# Reading a minibinder's interface with a tea plant FBD protein

The target is an FBD domain-containing protein from Camellia sinensis, possibly a single domain of it.

Target sequence: MPYESCFEDEIIPKLMSKWKALEILVLGSSLEMEEILAETAIHCKNLVAFAVISGYIEERHASAIVNLLPNIKRLSLRHAHMARENLVMILKGCKELEYLDVSFCEGFDEGDGEILKLASHISSFKDKGSSLDNYYCEDDCSSFRYDGFFDGYWSE

The starting minibinder, 66 residues long: VEVFKLGGIIIENVIKEKDGRRYELIVRYKNKDSKRNFLFVKPKSKEEAEEMFKDAVEVIREFASA

The predicted pose of the binder on its target:
């Protein structure tokens, strides 16, 4: 299975080098996020929107988002296990966000006062269902069709 | 939907014009730890979707044949 073992190291870099006009990227998990975002930052200068469907957003992932995608306009991290501090890092580092969906996360409460203040400039901020408890709702393939995340790409 | 499969890699090029020109390109694969993963990108047009799909197939075939 040689090409399976090199998919993220060789195949994804080559794909990103060909998809230079890419504006929207969605990942199925955070496992290989840093490597994928590094290649995306090099080759896909027009990226507008980034999402991870579900996953564990650790300090290293939040740092990668801030360092590699500081000008991202739309970010979705629904159903994430994400410590409050990592969300604060993202809010402080990604200052051009127009859409941020952190609904149904574990690690911080919906309606957190500091988070709401940090997100006050974001016209579409969603924290519904997030809590410090292990509160996790299943989501399906339709989660790719977040309200506002795809604005301008399939609506008239 | 146009589909390409090679080994554990699946590429799906979804064009759903009934829903207002939805263009979705999904690549499903197994990572280094043999865990399932995917990436999903959204072309801006049917032409771009077809070109991106062709590029992905060509790249994967090149690695598989080496």
């Amino acid at each position: 299975m040689p090409y399976e073992s090199c998919f993220e190291d060789e195949i994804i870099p080559k794909l990103m080098s060909k998809w230079k006009a890419l504006e929207i990227l969605v990942l199925g998990s955070s496992l290989e996020m840093e490597e994928i975002l590094a290649e995306t930052a090099i080759h896909c200068k027009n990226l507008v929107a980034f999402a991870v469907i579900s996953g564990y957003i650790e300090e290293r992932h939040a740092s990668a988002i801030v360092n590699l995608l500081p000008n991202i306009k739309r970010l979705s991290l629904r159903h994430a296990h994400m410590a409050r501090e990592n969300l604060v890092m993202i809010l402080k580092g990604c200052k051009e966000l127009e859409y941020l969906d952190v609904s149904f996360c574990e690690g911080f409460d919906e309606g957190d006062g500091e988070i709401l203040k940090l997100a006050s400039h974001i016209s579409s901020f969603k924290d519904k269902g997030s809590s410090l408890d292990n509160y996790y709702c299943e989501d399906d393939c339709s989660s790719f069709r977040y309200d506002g995340f795809f604005d301008g790409y399939w609506s008239e | 939907v146009e589909v390409f499969k090679l080994g554990g890699i699946i590429i799906e090029n979804v064009i759903k014009e009934k829903d207002g020109r939805r263009y979705e390109l999904i690549v499903r694969y197994k990572n280094k730890d043999s865990k399932r993963n995917f990436l999903f990108v959204k072309p801006k047009s049917k032409e771009e979707a077809e070109e991106m799909f062709k590029d992905a197939v060509e790249v994967i075939r090149e690695f598989a044949s080496a």

All structures here are computed, as is every verdict on whether binding rises, falls or holds; nothing is measured.

The binder's fourth strand pairs with a target strand, F38 and F40 forming backbone hydrogen bonds to target G28 and V26. Binder L25, L39, V41 and M52 gather around target W19, while the binder's helix lies along the target's E10 to K18 stretch. Binder K32 and K44 form salt bridges with target D9 and E23.

Substitutions always name binder residues. Each mutant is built on and compared with the template, the best design so far.

## The sheet and its partners

What does N37L do to an asparagine's place at the interface, where it hydrogen-bonds to target S29? The mutant scores far below the template. Leucine only grazes target F7 and E8 and cannot hydrogen-bond through its side chain, suggesting that this spot needs a polar group.

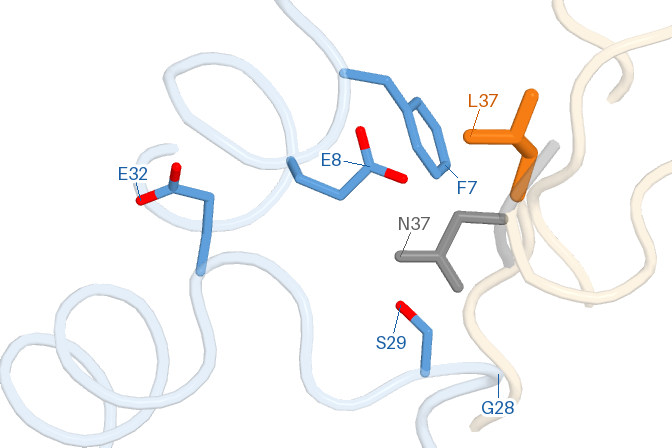
N37L near target F7, E8 and S29, with the old side chain gray, the new one orange and target residues blue. The close-ups each come from a single predicted structure, whose polar contacts are dashed; the text follows the consensus of the predictions, so the two can differ.

How do L6A, R21W, F40N and D55S fare together? L6 brushes target Y3, R21 has no steady partner, F40 pairs with target V26 and packs against it and F150, and D55 rests on target K18. The combination comes out far behind in the prediction, with no reliable pose. Losing F40's ring is a plausible cause, though no substitution is isolated.

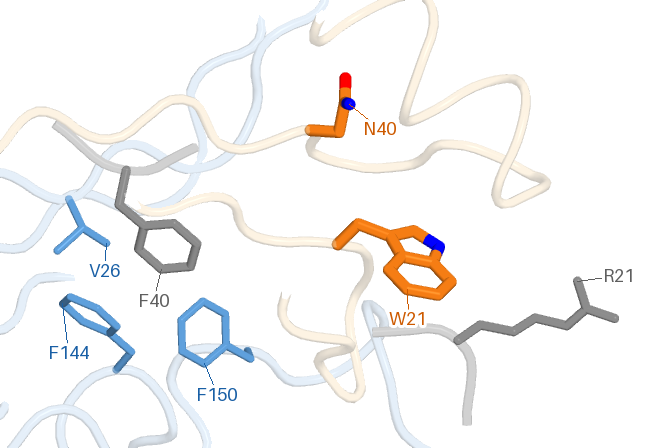
F40N and R21W laid onto the template's pose, with target V26, F144 and F150.

What follows from L25K, at a leucine that packs against target W19? It scores far below the template, and no convincing complex emerges. A charge is probably costly in this hydrophobic cluster.

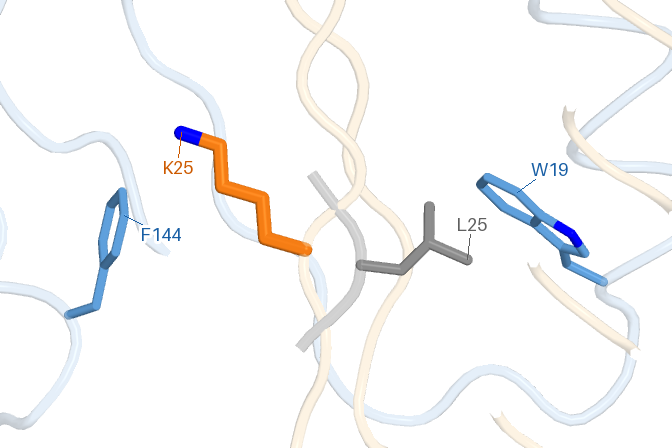
L25K laid onto the template's pose, with target W19 and F144.

What about Y29N, F38V, V41Y and M52F at once? On the target, Y29 touches F7, E8 and I12 and hydrogen-bonds to E8, F38 packs on G28 and I53, V41 on W19 and L22, and M52 on W19. The prediction puts this mutant far behind. Binder F52 adds target A21 and L22, but N29 keeps only F7, Y41 only L22, and V38 loses the backbone bond to G28. Thinner packing may be responsible, but the blame cannot be divided.

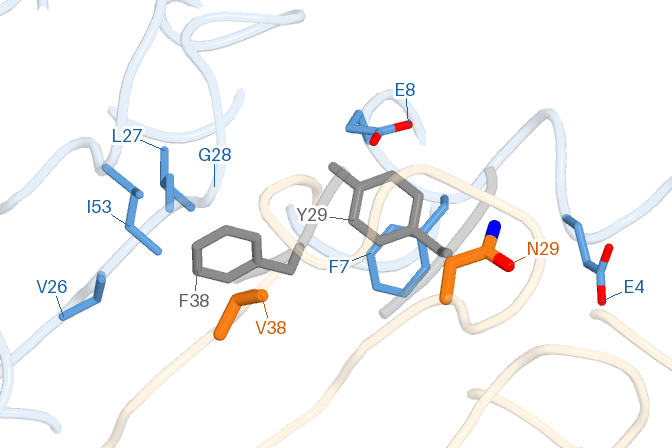
F38V and Y29N, with target F7, E8, G28 and I53 among the residues drawn.

How does Y29F compare, removing just the hydroxyl from the tyrosine bonded to target E8? It scores below the template. The pose shifts, and the ring now lies against target E4 and F7. Although binder R36 gains a salt bridge to target E8, the hydroxyl appears useful among these acidic residues.

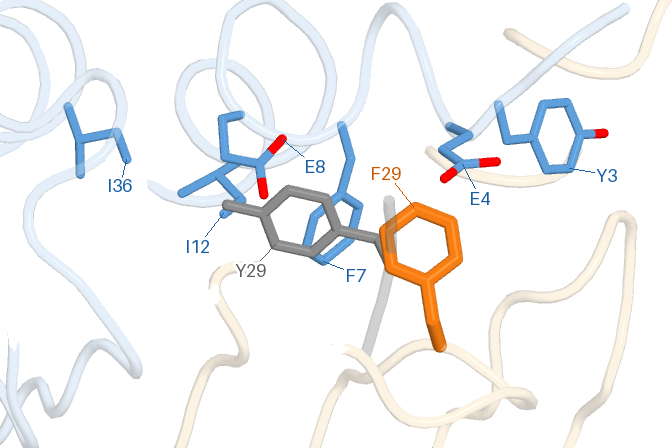
Y29F beside target E4, F7, E8 and I12.

Where does F38I land, given that the phenylalanine covers target G28 and I53? It comes out behind in the prediction. Isoleucine retains the backbone bond but loses both packing contacts, and the binder moves. A broad ring probably fills the space over the glycine better than a branched chain.

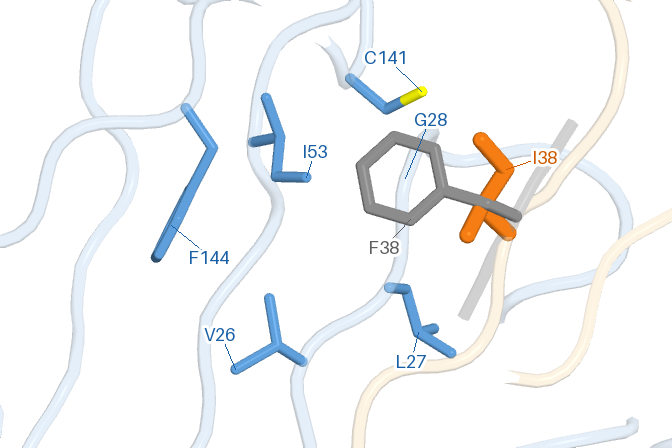
F38I near target V26, G28 and I53.

What is the effect of L39Y, where leucine packs against target I12 and W19? The mutant scores below the template. Tyrosine merely skims target I24 and L25, the pose changes, and binder F38 loses its backbone bond to target G28. A rigid, polar-tipped ring may fit poorly between the two proteins.

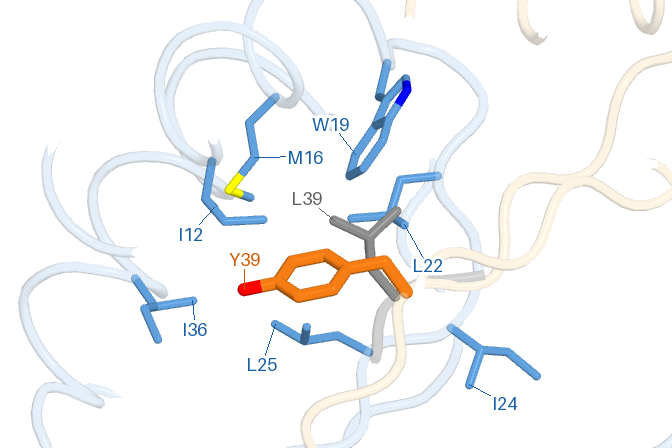
L39Y with the old binder laid onto the new pose, near target I12, W19, I24 and L25.

## The helix and the loops

How does F63Y fare, at a ring resting on target E10 and I11? It scores about level with the template and is not kept. Tyrosine holds both contacts and adds target Y3 and F7, while binder I9 loses target Y3. There seems to be room for a hydroxyl, without a net benefit.

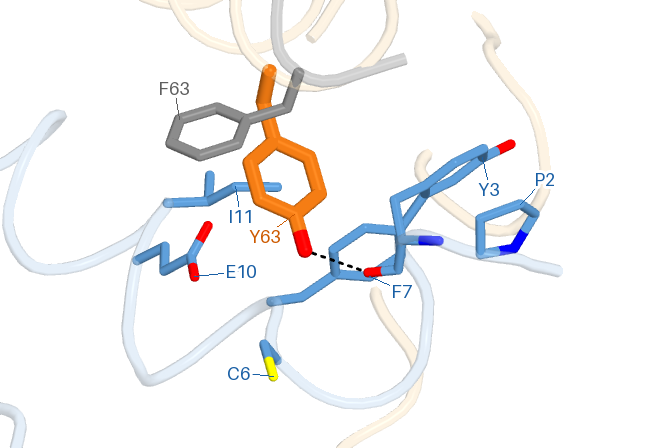
F63Y beside target Y3, F7, E10 and I11.

What happens with G20Y, at a loop glycine that only brushes target W154? The prediction places it behind the template. Tyrosine finds no steady partner, and the contacts offer no clear explanation. The loop may need glycine's backbone flexibility.

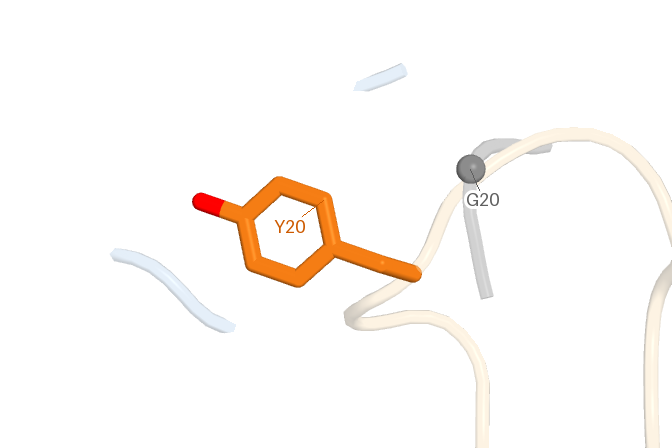
G20Y with the old binder laid onto the new pose, and no target residue close enough to draw.

What do R21E, K44R, I60K and A64R do jointly? R21 lacks a steady contact, K44 bridges to target E23 and packs on Y153, I60 grazes target F7 and I11, and A64 touches target Y3. This mutant scores far below the template and has no dependable pose. Placing two charges near hydrophobic target residues could be the trouble, but any of the four may contribute.

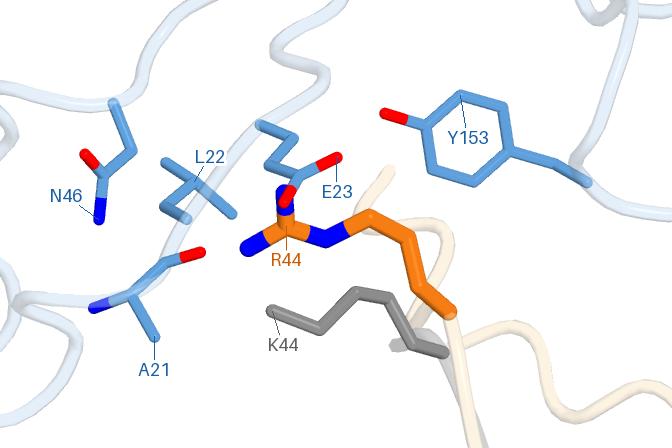
K44R laid onto the template's pose, near target E23 and Y153.

Where does E48S stand, shortening a helix residue that barely reaches target A21? The prediction is essentially unchanged, and the template stays. Serine makes no lasting contact, so the glutamate probably contributes little.

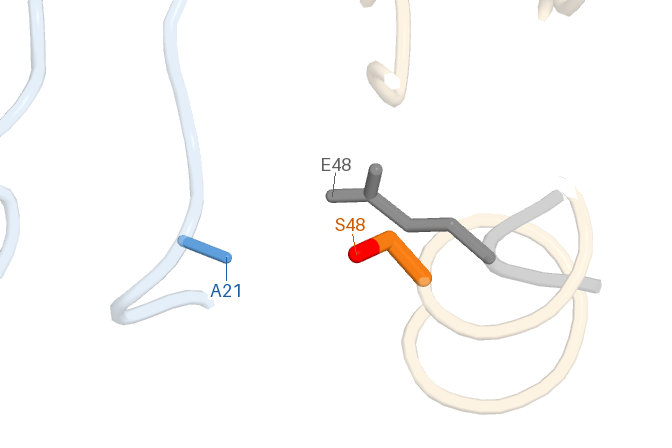
E48S beside target A21.

What comes of D33K, a charge reversal at a loop position with no steady target contact? It comes out ahead in the prediction and becomes the template. Lysine has no steady partner either, but binder Y29 trades its hydrogen bond to target E8 for one to E32, which binder N31 also engages. The target is acidic, so a more positive loop may help at a distance.

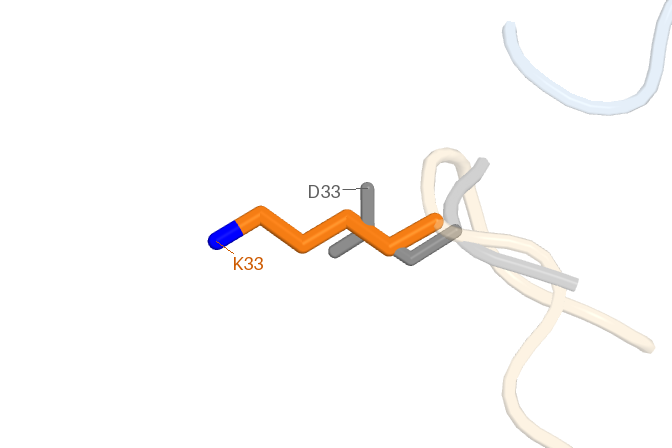
D33K, with no target residue close enough to draw.

How does R22K compare, replacing an arginine that lies against target W154 in this template? The two score about the same, so R22 remains. Lysine only brushes target S155, suggesting that the tryptophan contact is dispensable.

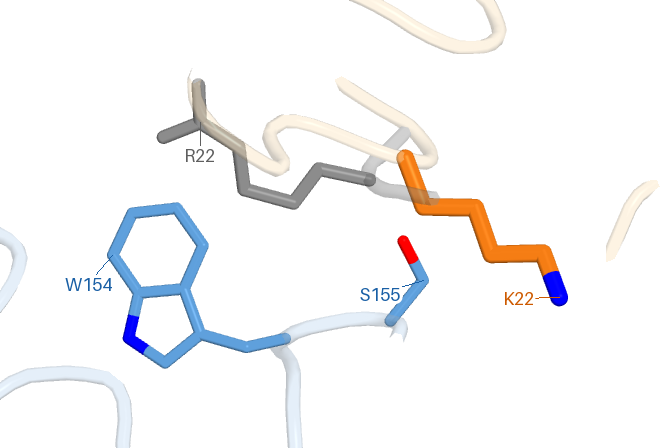
R22K near target W154 and S155.

What does K44M do, at the lysine that bridges to target E23 and packs on Y153? It falls far behind in the prediction, leaving no trustworthy pose. Methionine has similar length but no charge, which points to the salt bridge as an anchor.

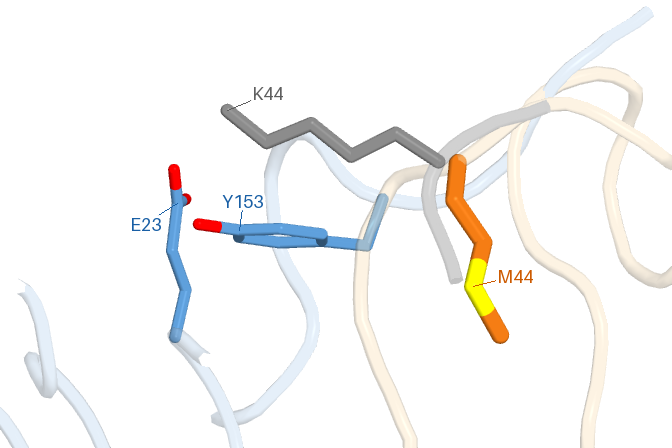
K44M laid onto the template's pose, with target E23 and Y153.

## Across sheet and helix

How do L25N, F38L, F40W and E48A fare as a set? On the target, the old residues pack on W19, on G28 and I53, and on V26 and F150, respectively, while E48 grazes A21. The mutant scores far below the template. Both backbone bonds survive in a shifted pose, but binder N25 loses target W19, L38 loses its packing, and W40 trades target F150 for F144. The first two losses echo L25K and F38I, though neither is isolated here.

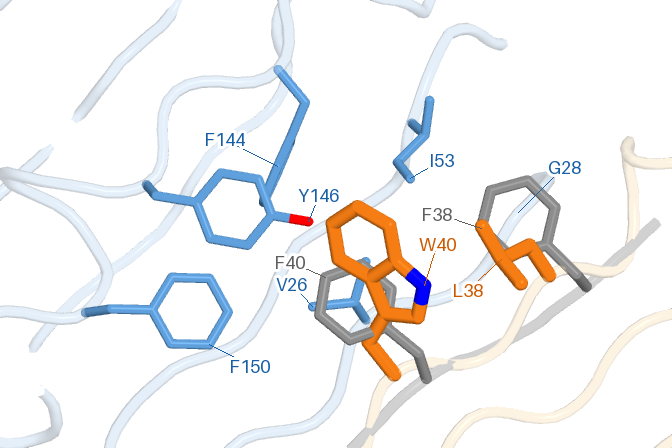
F40W and F38L near target V26, G28, I53, F144 and F150.

What results from S34G, L39M, F63V and A64F? In the template, S34 hydrogen-bonds to target E4, L39 packs on target L25, F63 touches target C6, E10 and I11, and A64 has no steady contact. The mutant scores above the template and replaces it. Binder G34 gives up its bond, and M39 lightly touches a hydrophobic pocket that includes target I12, M16 and W19. V63 keeps the old contacts and adds target K14, which binder E62 also reaches, while F64 packs on target C6. The helix end may fit more snugly, but no single substitution can be credited.

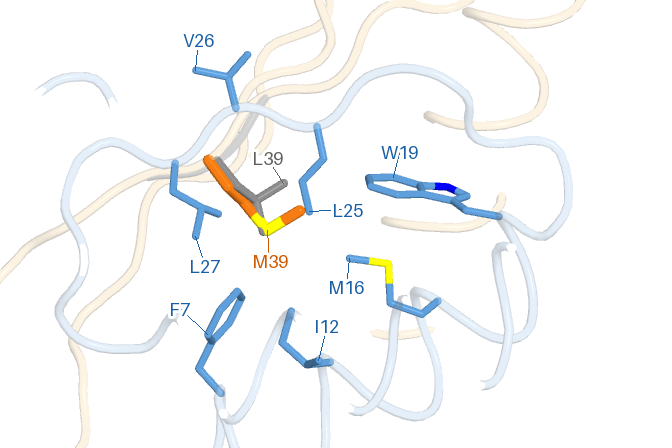
L39M among target F7, I12, M16, W19, L25, V26 and L27.

## What this target asks of a binder

The best design overall carries D33K, S34G, L39M, F63V and A64F, and scores above the start with a confidently modelled interface.

Final sequence: VEVFKLGGIIIENVIKEKDGRRYELIVRYKNKKGKRNFMFVKPKSKEEAEEMFKDAVEVIREVFSA

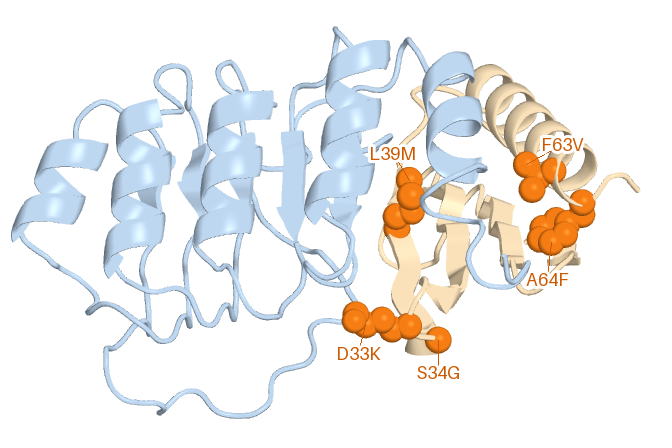
The final complex, with the target pale blue, the binder pale orange and side chains that differ from the start as orange spheres.

The predictions favor a binder strand paired with target V26 and G28, with phenylalanine at binder position 38 and probably at 40, although F40 is only changed in combinations. Around target W19 they favor hydrophobic side chains: leucine at binder position 25 and leucine or methionine at 39, with V41 and M52 alongside.

At the edges, they favor binder K44 opposite target E23, and the hydrogen-bonding N37 and Y29 near target S29 and E32. Lysine is preferred to aspartate at binder position 33. The helix end accepts varied nonpolar or aromatic packing near target C6 and I11, and positions 22 and 48 tolerate the modest changes tried.

The predictions argue against a charge at binder position 25, tyrosine at 20 or 39, a smaller branched residue at 38, and removing the polar groups of Y29, N37 or K44.